The target was coatomer subunit delta from Dikarya, possibly a single domain of it: MVVLAASICTKGGKPVISRQFREMPRSRIDRLLTSFPKLIPANSQHTSIEAQDVCYVYQLLEDLYILLITNKGSNILQDIDTLHLFVS

The starting design was an 83-residue minibinder: MEEDVLDGLAIAFIAIATKFIKIALKAKNPSSSLQKIKPAVKIFLKFLKSSKVDYEATDDEETFFEFLEEEIERRRREKEEKD

This is the structural model for those sequences.
């Protein structure tokens, strides 16, 4: 697992509480968070999105997204299971 | 700091924040429940600031409590409209 940032945000992408865990420019984290809700497929059962340079691993909770932004080298299936375990 | 420690802290952050949200929003008396957990939330947020795991925080204690209070009130209004 290689977590760059973690966020709890609204469906519109507004962060409720967020923390950055690895170094990156602030403009990059802001772009990643604002892009996230636009990438979610309608009616999808997926809990991850593989973007060009990061992965989004997420769960829906009470109209909020619980989100991990991970490095592309991270094990996505393991990250999905880990997030589900700790969010549930 | 070791890489697996950073990942562990990220998971702890998510797990703890999620628990606070669930307690505040799913209680029978959400406003009372929020008041009861406030001391624990304050300690948690202070820990995050002192741990230096976060290169730039986008929010603070007041913003998080304001969100929870607004969401509790929004859910209360929705219940009244159904009655």
């Amino acid at each position: 697992m290689v977590v760059l940032a973690a966020s709890i945000c609204t469906k519109g992408g507004k962060p409720v509480i967020s923390r950055q865990f690895r170094e990156m420019p602030r403009s990059r984290i802001d772009r990643l968070l604002t892009s996230f809700p636009k990438l979610i497929p309608a009616n999808s059962q997926h809990t991850s999105i593989e973007a060009q340079d990061v992965c989004y691993v997420y769960q829906l909770l009470e109209d909020l997204y619980i989100l991990l932004i991970t490095n592309k080298g991270s094990n996505i299936l393991q990250d999905i299971d880990t997030l589900h375990l700790f969010v549930s | 700091m070791e890489e697996d420690v950073l990942d562990g802290l990220a998971i702890a952050f998510i797990a703890i924040a999620t628990k606070f949200i669930k307690i505040a929003l799913k209680a029978k008396n959400p406003s009372s429940s929020l008041q009861k957990i406030k001391p624990a939330v304050k300690i948690f947020l202070k820990f995050l600031k002192s741990s230096k795991v976060d290169y730039e925080a986008t929010d603070d204690e007041e913003t998080f409590f304001e969100f929870l209070e607004e969401e509790i009130e929004r859910r209360r209004r929705e219940k009244e409209e159904k009655d």

The binder's first helix lay across a largely nonpolar target surface that included V3, A6, I8, I66 and F86. Its second helix, the following loop and its third helix met the target stretch from V16 to R22, much of it a strand. All structures and binding outcomes described here were computed, not measured.

Trial 1 changed V to I at position 53, a loop residue resting on target F21. Under this mutation, predicted affinity held about steady, and the starting design stayed. I53 only grazed target Q20 and F21, so its extra carbon apparently added little.

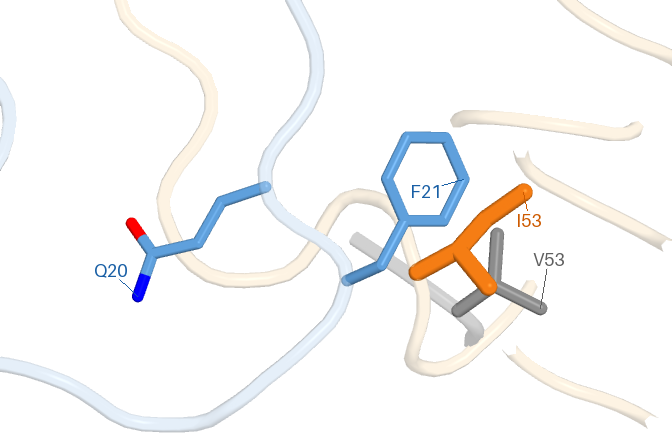
V to I at position 53, with the old side chain in gray, the new one in orange, and target Q20 and F21 in blue. The close-ups each come from a single predicted structure, whose polar contacts are dashed; the description keeps to bonds found in a majority of the models.

Trial 2 changed E to D at position 3, I to L at 14, Y to I at 55 and T to L at 58. In the first helix, E3 had paired with target R22, and I14 had touched A6 and I66. In the loop, Y55 had lain along target Q20 to E23, while T58 had skimmed S18 and R26. Modelled in complex, the variant seemed a stronger binder and became the best design so far. L14 reached target I8, L68 and F86, D3 kept the salt bridge, and I55 covered R19 and F21. L58 nestled against target S18 to Q20, R26 and I29, its backbone hydrogen-bonding to that of S18. A better-anchored loop plausibly helped, though no mutation was tested alone.

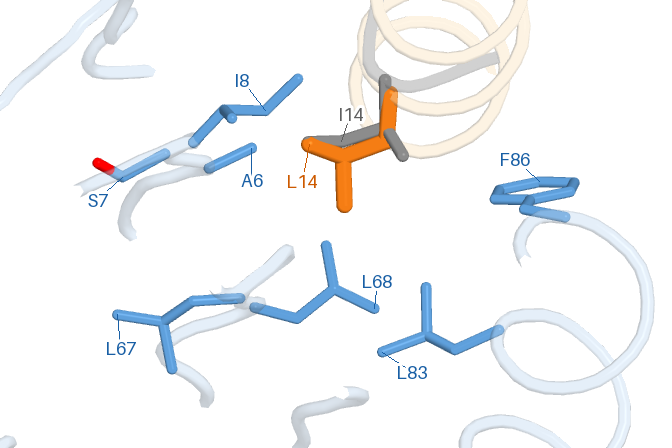
I to L at position 14, among target residues including A6, I8, L68 and F86.

Trial 3 changed E to T at position 56 and D to N at 59, both in the loop. E56 had bonded backbone to backbone with target Q20, while D59 had engaged I17 and S18 and formed a salt bridge with R19. In a word, the prediction was better, and both mutations were carried forward. T56 added packing against target Q20. N59 traded the salt bridge for a hydrogen bond and also bonded to the backbone of target V16. An amide both donates and accepts hydrogen bonds, which may suit this strand.

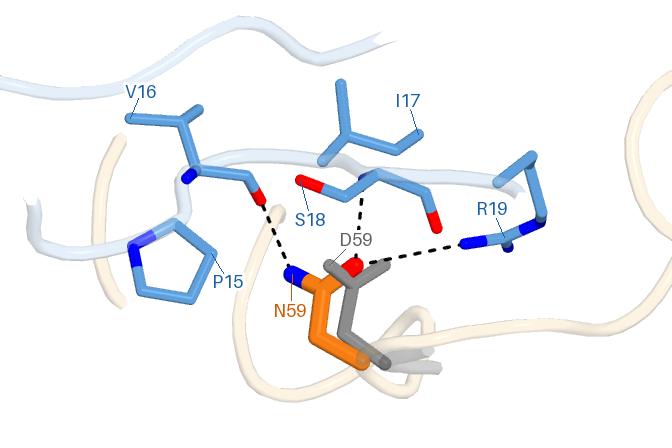
D to N at position 59, beside target P15 to R19.

Trial 4 changed F to I at position 13, L to D at 45, N to Q at 59 and F to W at 67. F13 had touched target A6, I17 to R19 and F21. L45 had met I17, N59 had bonded along the strand, and F67 had covered V16 and L64. There was reason to expect far weaker binding, and the set was discarded. The complex could not be modelled reliably, leaving no new contacts to interpret.

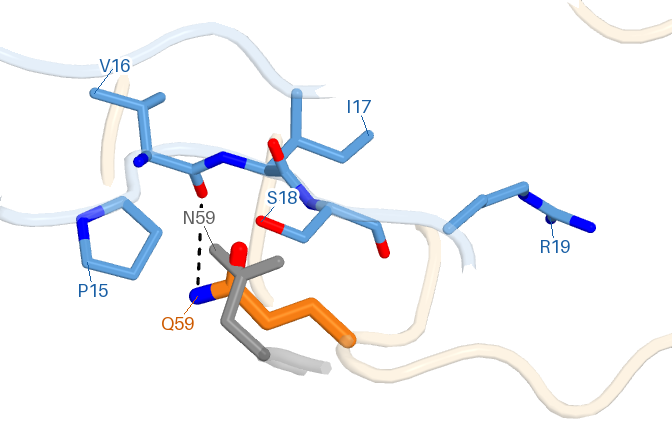
N to Q at position 59, with target P15 to R19.

Trial 5 changed I to T at position 21, K to M at 22, L to F at 58 and R to Y at 75. I21 had touched target I8 and L64, K22 had bonded to the backbone of F86 and S88, L58 had held the strand, and R75 had paired with E62. This variant was one to drop, predicted to bind far worse. M22 and Y75 found contacts around target E62, but T21 and F58 scarcely reached the target. Threonine may have been too small and polar, or phenylalanine too bulky.

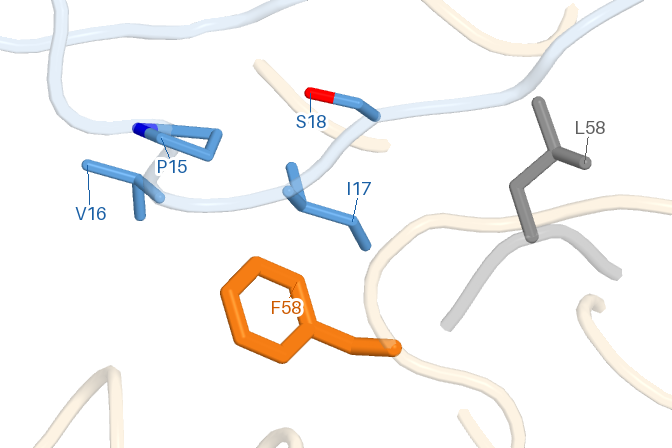
L to F at position 58, with the old binder laid onto the new pose near target P15 to S18.

Trial 6 changed V to F at position 41, a second-helix residue with no lasting target contact. The binder bearing it outperformed the best design so far in predicted binding and took its place. F41 reached target I17, which binder L45 largely released, while binder I21 and L25 gained contact with target L61 and E62, respectively. The ring probably filled a gap that valine could not span.

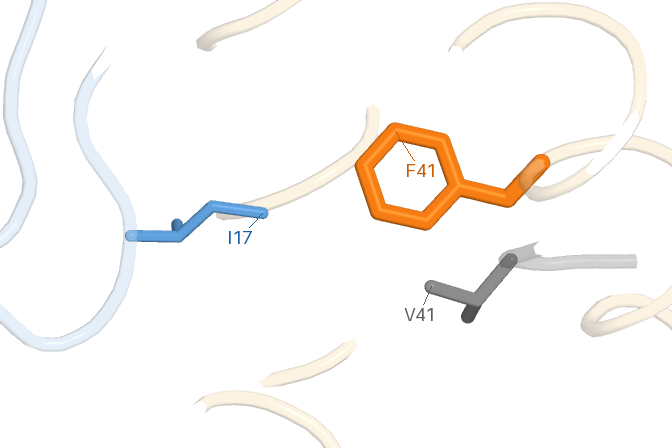
V to F at position 41, with target I17.

Trial 7 changed D to V at position 7 in the first helix. D7 had touched target M1 to V3, bonded to the V3 backbone and paired with R22. Under this mutation, predicted affinity fell sharply, so D7 stayed. V7 touched only target V3, suggesting that a nonpolar side chain was a poor match for this polar spot.

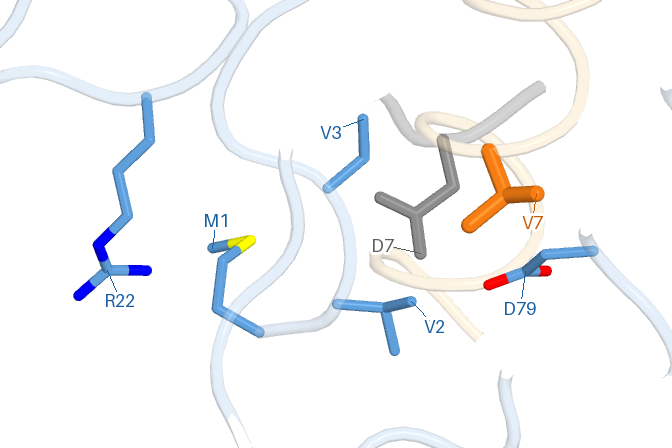
D to V at position 7, with target M1 to V3, R22 and D79.

Trial 8 changed F to K at position 64, where the third helix leaned on target V16 and I17. The modelled variant seemed a much weaker binder and was set aside. K64 merely brushed V16, and binder T56 lost its backbone bond to target Q20. A flexible, charged chain presumably could not replace the ring's broad nonpolar face.

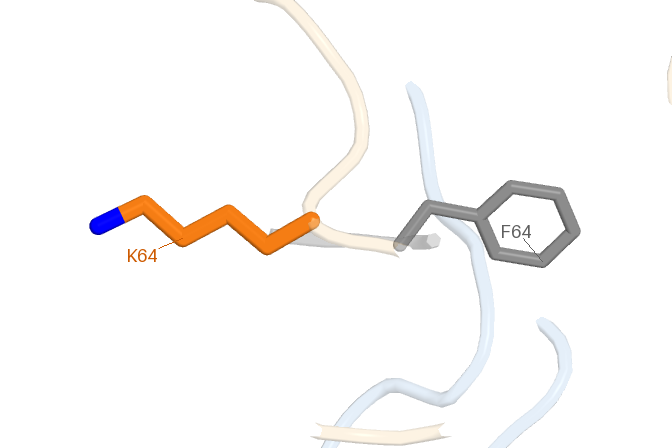
F to K at position 64, with the old binder laid onto the new pose and no target residue near enough to draw.

Trial 9 changed D to E at position 3, L to V at 9, L to E at 45 and L to D at 58. D3 had paired with target R22, L9 had grazed F21, L45 had grazed I17 and R19, and L58 had sat between the strand and R26 and I29. The forecast, in short, was far worse, and nothing was kept. E3 still paired with target R22, V9 met F21 and E45 paired with R19, but D58 lost its hold. Placing a charge in leucine's niche was a likely cause, though not an isolated one.

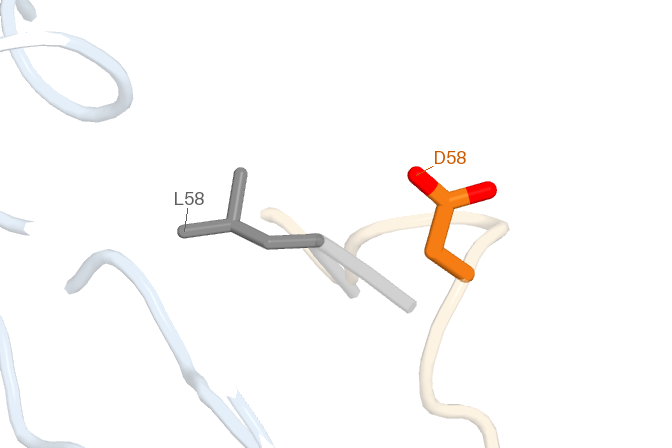
L to D at position 58, with the old binder laid onto the new pose and no target residue within drawing range.

Trial 10 changed L to F at position 9, a first-helix residue lightly touching target F21. There was reason to expect weaker binding, so L9 remained. F9 pressed against F21, but binder L14 lost target I66 and binder L58 lost target R19. The larger ring may have nudged the binder out of its fit elsewhere.

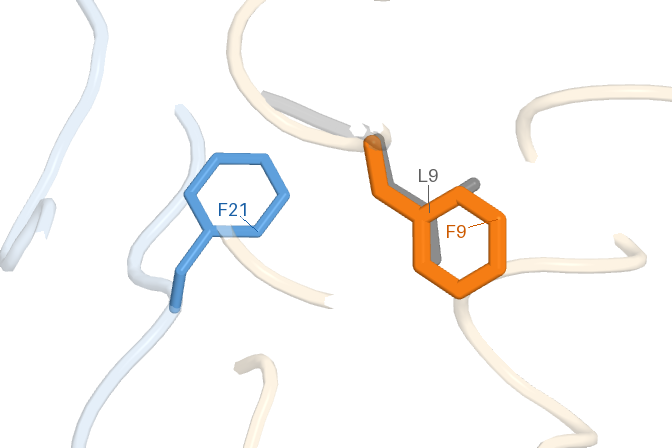
L to F at position 9, with target F21.

Trial 11 changed F to A at position 67, where the third helix covered target V16 and L64. The variant was dropped, with far worse predicted binding. A67 made no lasting contact, and binder I21 also lost target L64. Removing the ring probably left this nonpolar patch poorly covered.

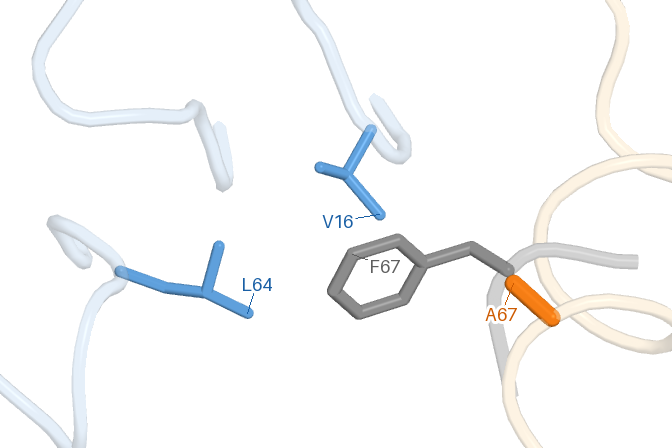
F to A at position 67, with target V16 and L64.

Trial 12 changed N to Y at position 59. N59 had touched target P15 and I17 and hydrogen-bonded to V16, S18 and R19. The binder bearing this mutation underperformed the best design so far in the prediction and was not kept. Y59 rested on target P15 and V16 without those bonds, suggesting that a compact polar group mattered more here than bulk.

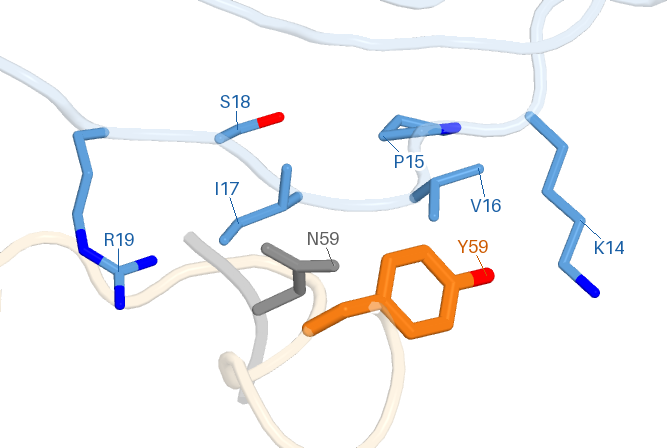
N to Y at position 59, beside target K14 to R19.

Trial 13 changed L to V at position 9 and I to Y at 55. L9 had skimmed target F21, and I55 had lain against R19 and F21. Under these mutations, predicted affinity dropped steeply, and neither was retained. V9 met F21 and Y55 kept isoleucine's partners, while binder L14 and L25 lost target I66 and E62, respectively. These contacts did not readily explain so large a fall.

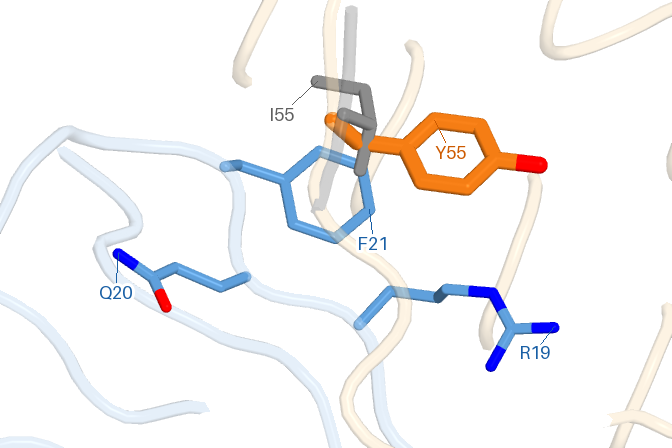
I to Y at position 55, with target R19, Q20 and F21.

Trial 14 changed K to V at position 22 and L to D at 45. K22 had bonded to the backbone of target F86 and S88, and L45 had lightly touched I17 and R19. In the modelled complex, the variant appeared a far weaker binder and was rejected. V22 only grazed target L61, while D45 formed a salt bridge with R19. Losing lysine's hydrogen bonds or placing an acid near nonpolar I17 could each have contributed.

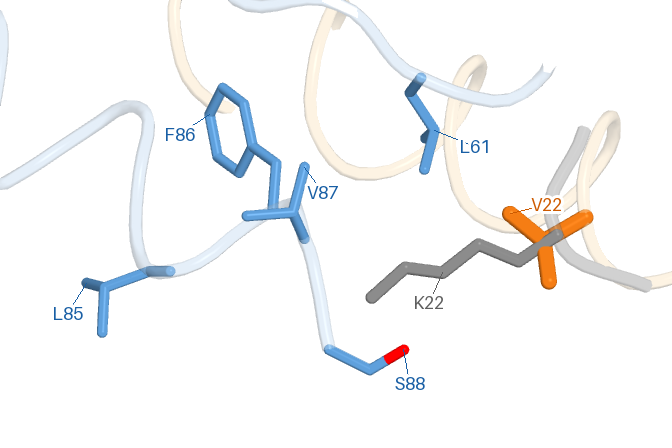
K to V at position 22, with target L61 and L85 to S88.

Trial 15 changed D to E at position 7, I to K at 11, T to I at 18 and E to A at 81. D7 had engaged target M1 to V3 and R22, I11 had touched M1, L68, T82 and F86, and T18 had met F86. E81 had no regular partner. In a word, the prediction was neutral, and the best design so far stood. E7 lost aspartate's bonds and sat near the like charge of target D79, but K11 paired with D79 and I18 added packing on I66. A81 stayed clear. Gains may have offset losses.

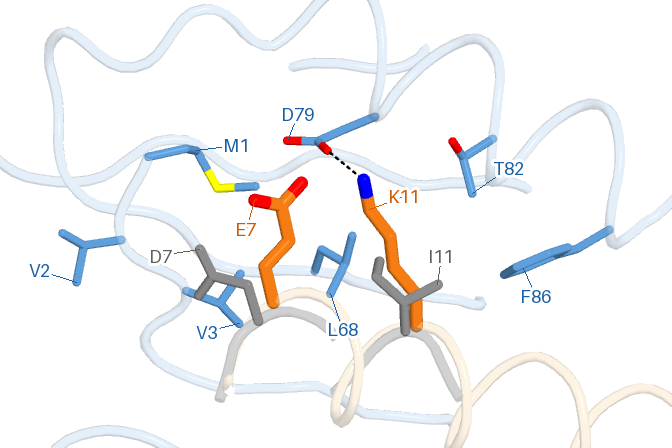
D to E at position 7 and I to K at 11, with target residues including M1, V3, D79, T82 and F86.

Trial 16 changed L to F at position 14, which sat among target A6, I66, L68 and F86. There was reason to expect weaker binding, and L14 stayed. F14 newly reached target Q59, L67 and L83, but binder I11 lost target L68, and binder F13 lost S18 and F21. The ring probably gained its contacts at its neighbours' expense.

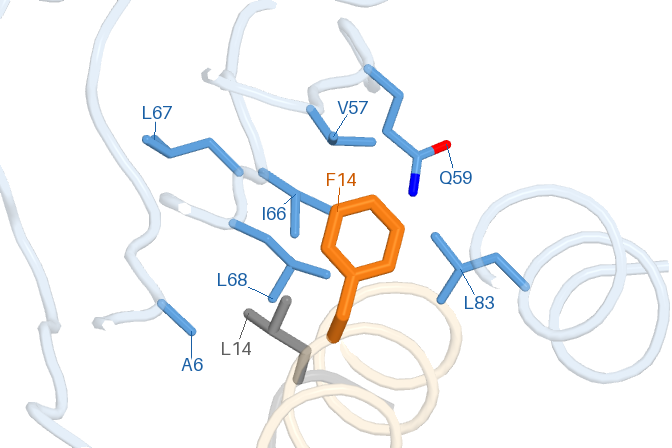
L to F at position 14, among target residues including Q59, I66, L67, L68 and L83.

The best design overall came from trial 6, and it was predicted to bind far better than the start: MEDDVLDGLAIAFLAIATKFIKIALKAKNPSSSLQKIKPAFKIFLKFLKSSKVDITALNDEETFFEFLEEEIERRRREKEEKD

It carried D3, L14, I55 and L58 from trial 2, T56 and N59 from trial 3, and F41.

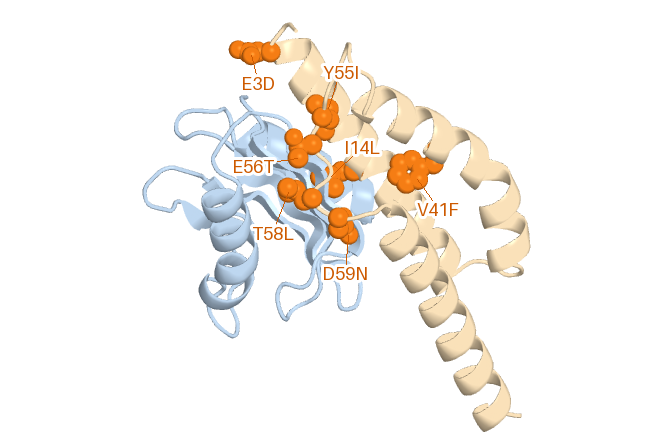
The final complex, with the target pale blue, the binder pale orange and side chains that differ from the start as orange spheres.

Against this target, the predictions favored aromatic cover for V16, I17 and L64, supplied by binder F41, F64 and F67, each supported by a single mutation. They also favored a loop fitted closely to the target strand, with a compact hydrogen-bonding residue at binder position 59 and, on evidence from combined mutations, leucine at 58 and isoleucine at 55.

Along the binder's first helix, they favored a medium-sized nonpolar residue at 14 and an acidic one at 7, although the salt bridge from 7 to target R22 was dispensable in one combination. Binder F13, I21 and K22 also carried the interface, but were never tested alone.

The predictions argued against aromatic rings at binder positions 9, 14 and 59, valine at 7, and removing the rings at 64 or 67. Less certainly, they disfavored valine at 9, acids at 45, and an acid or ring at 58. A new local contact often failed to improve predicted binding when established contacts were lost alongside it.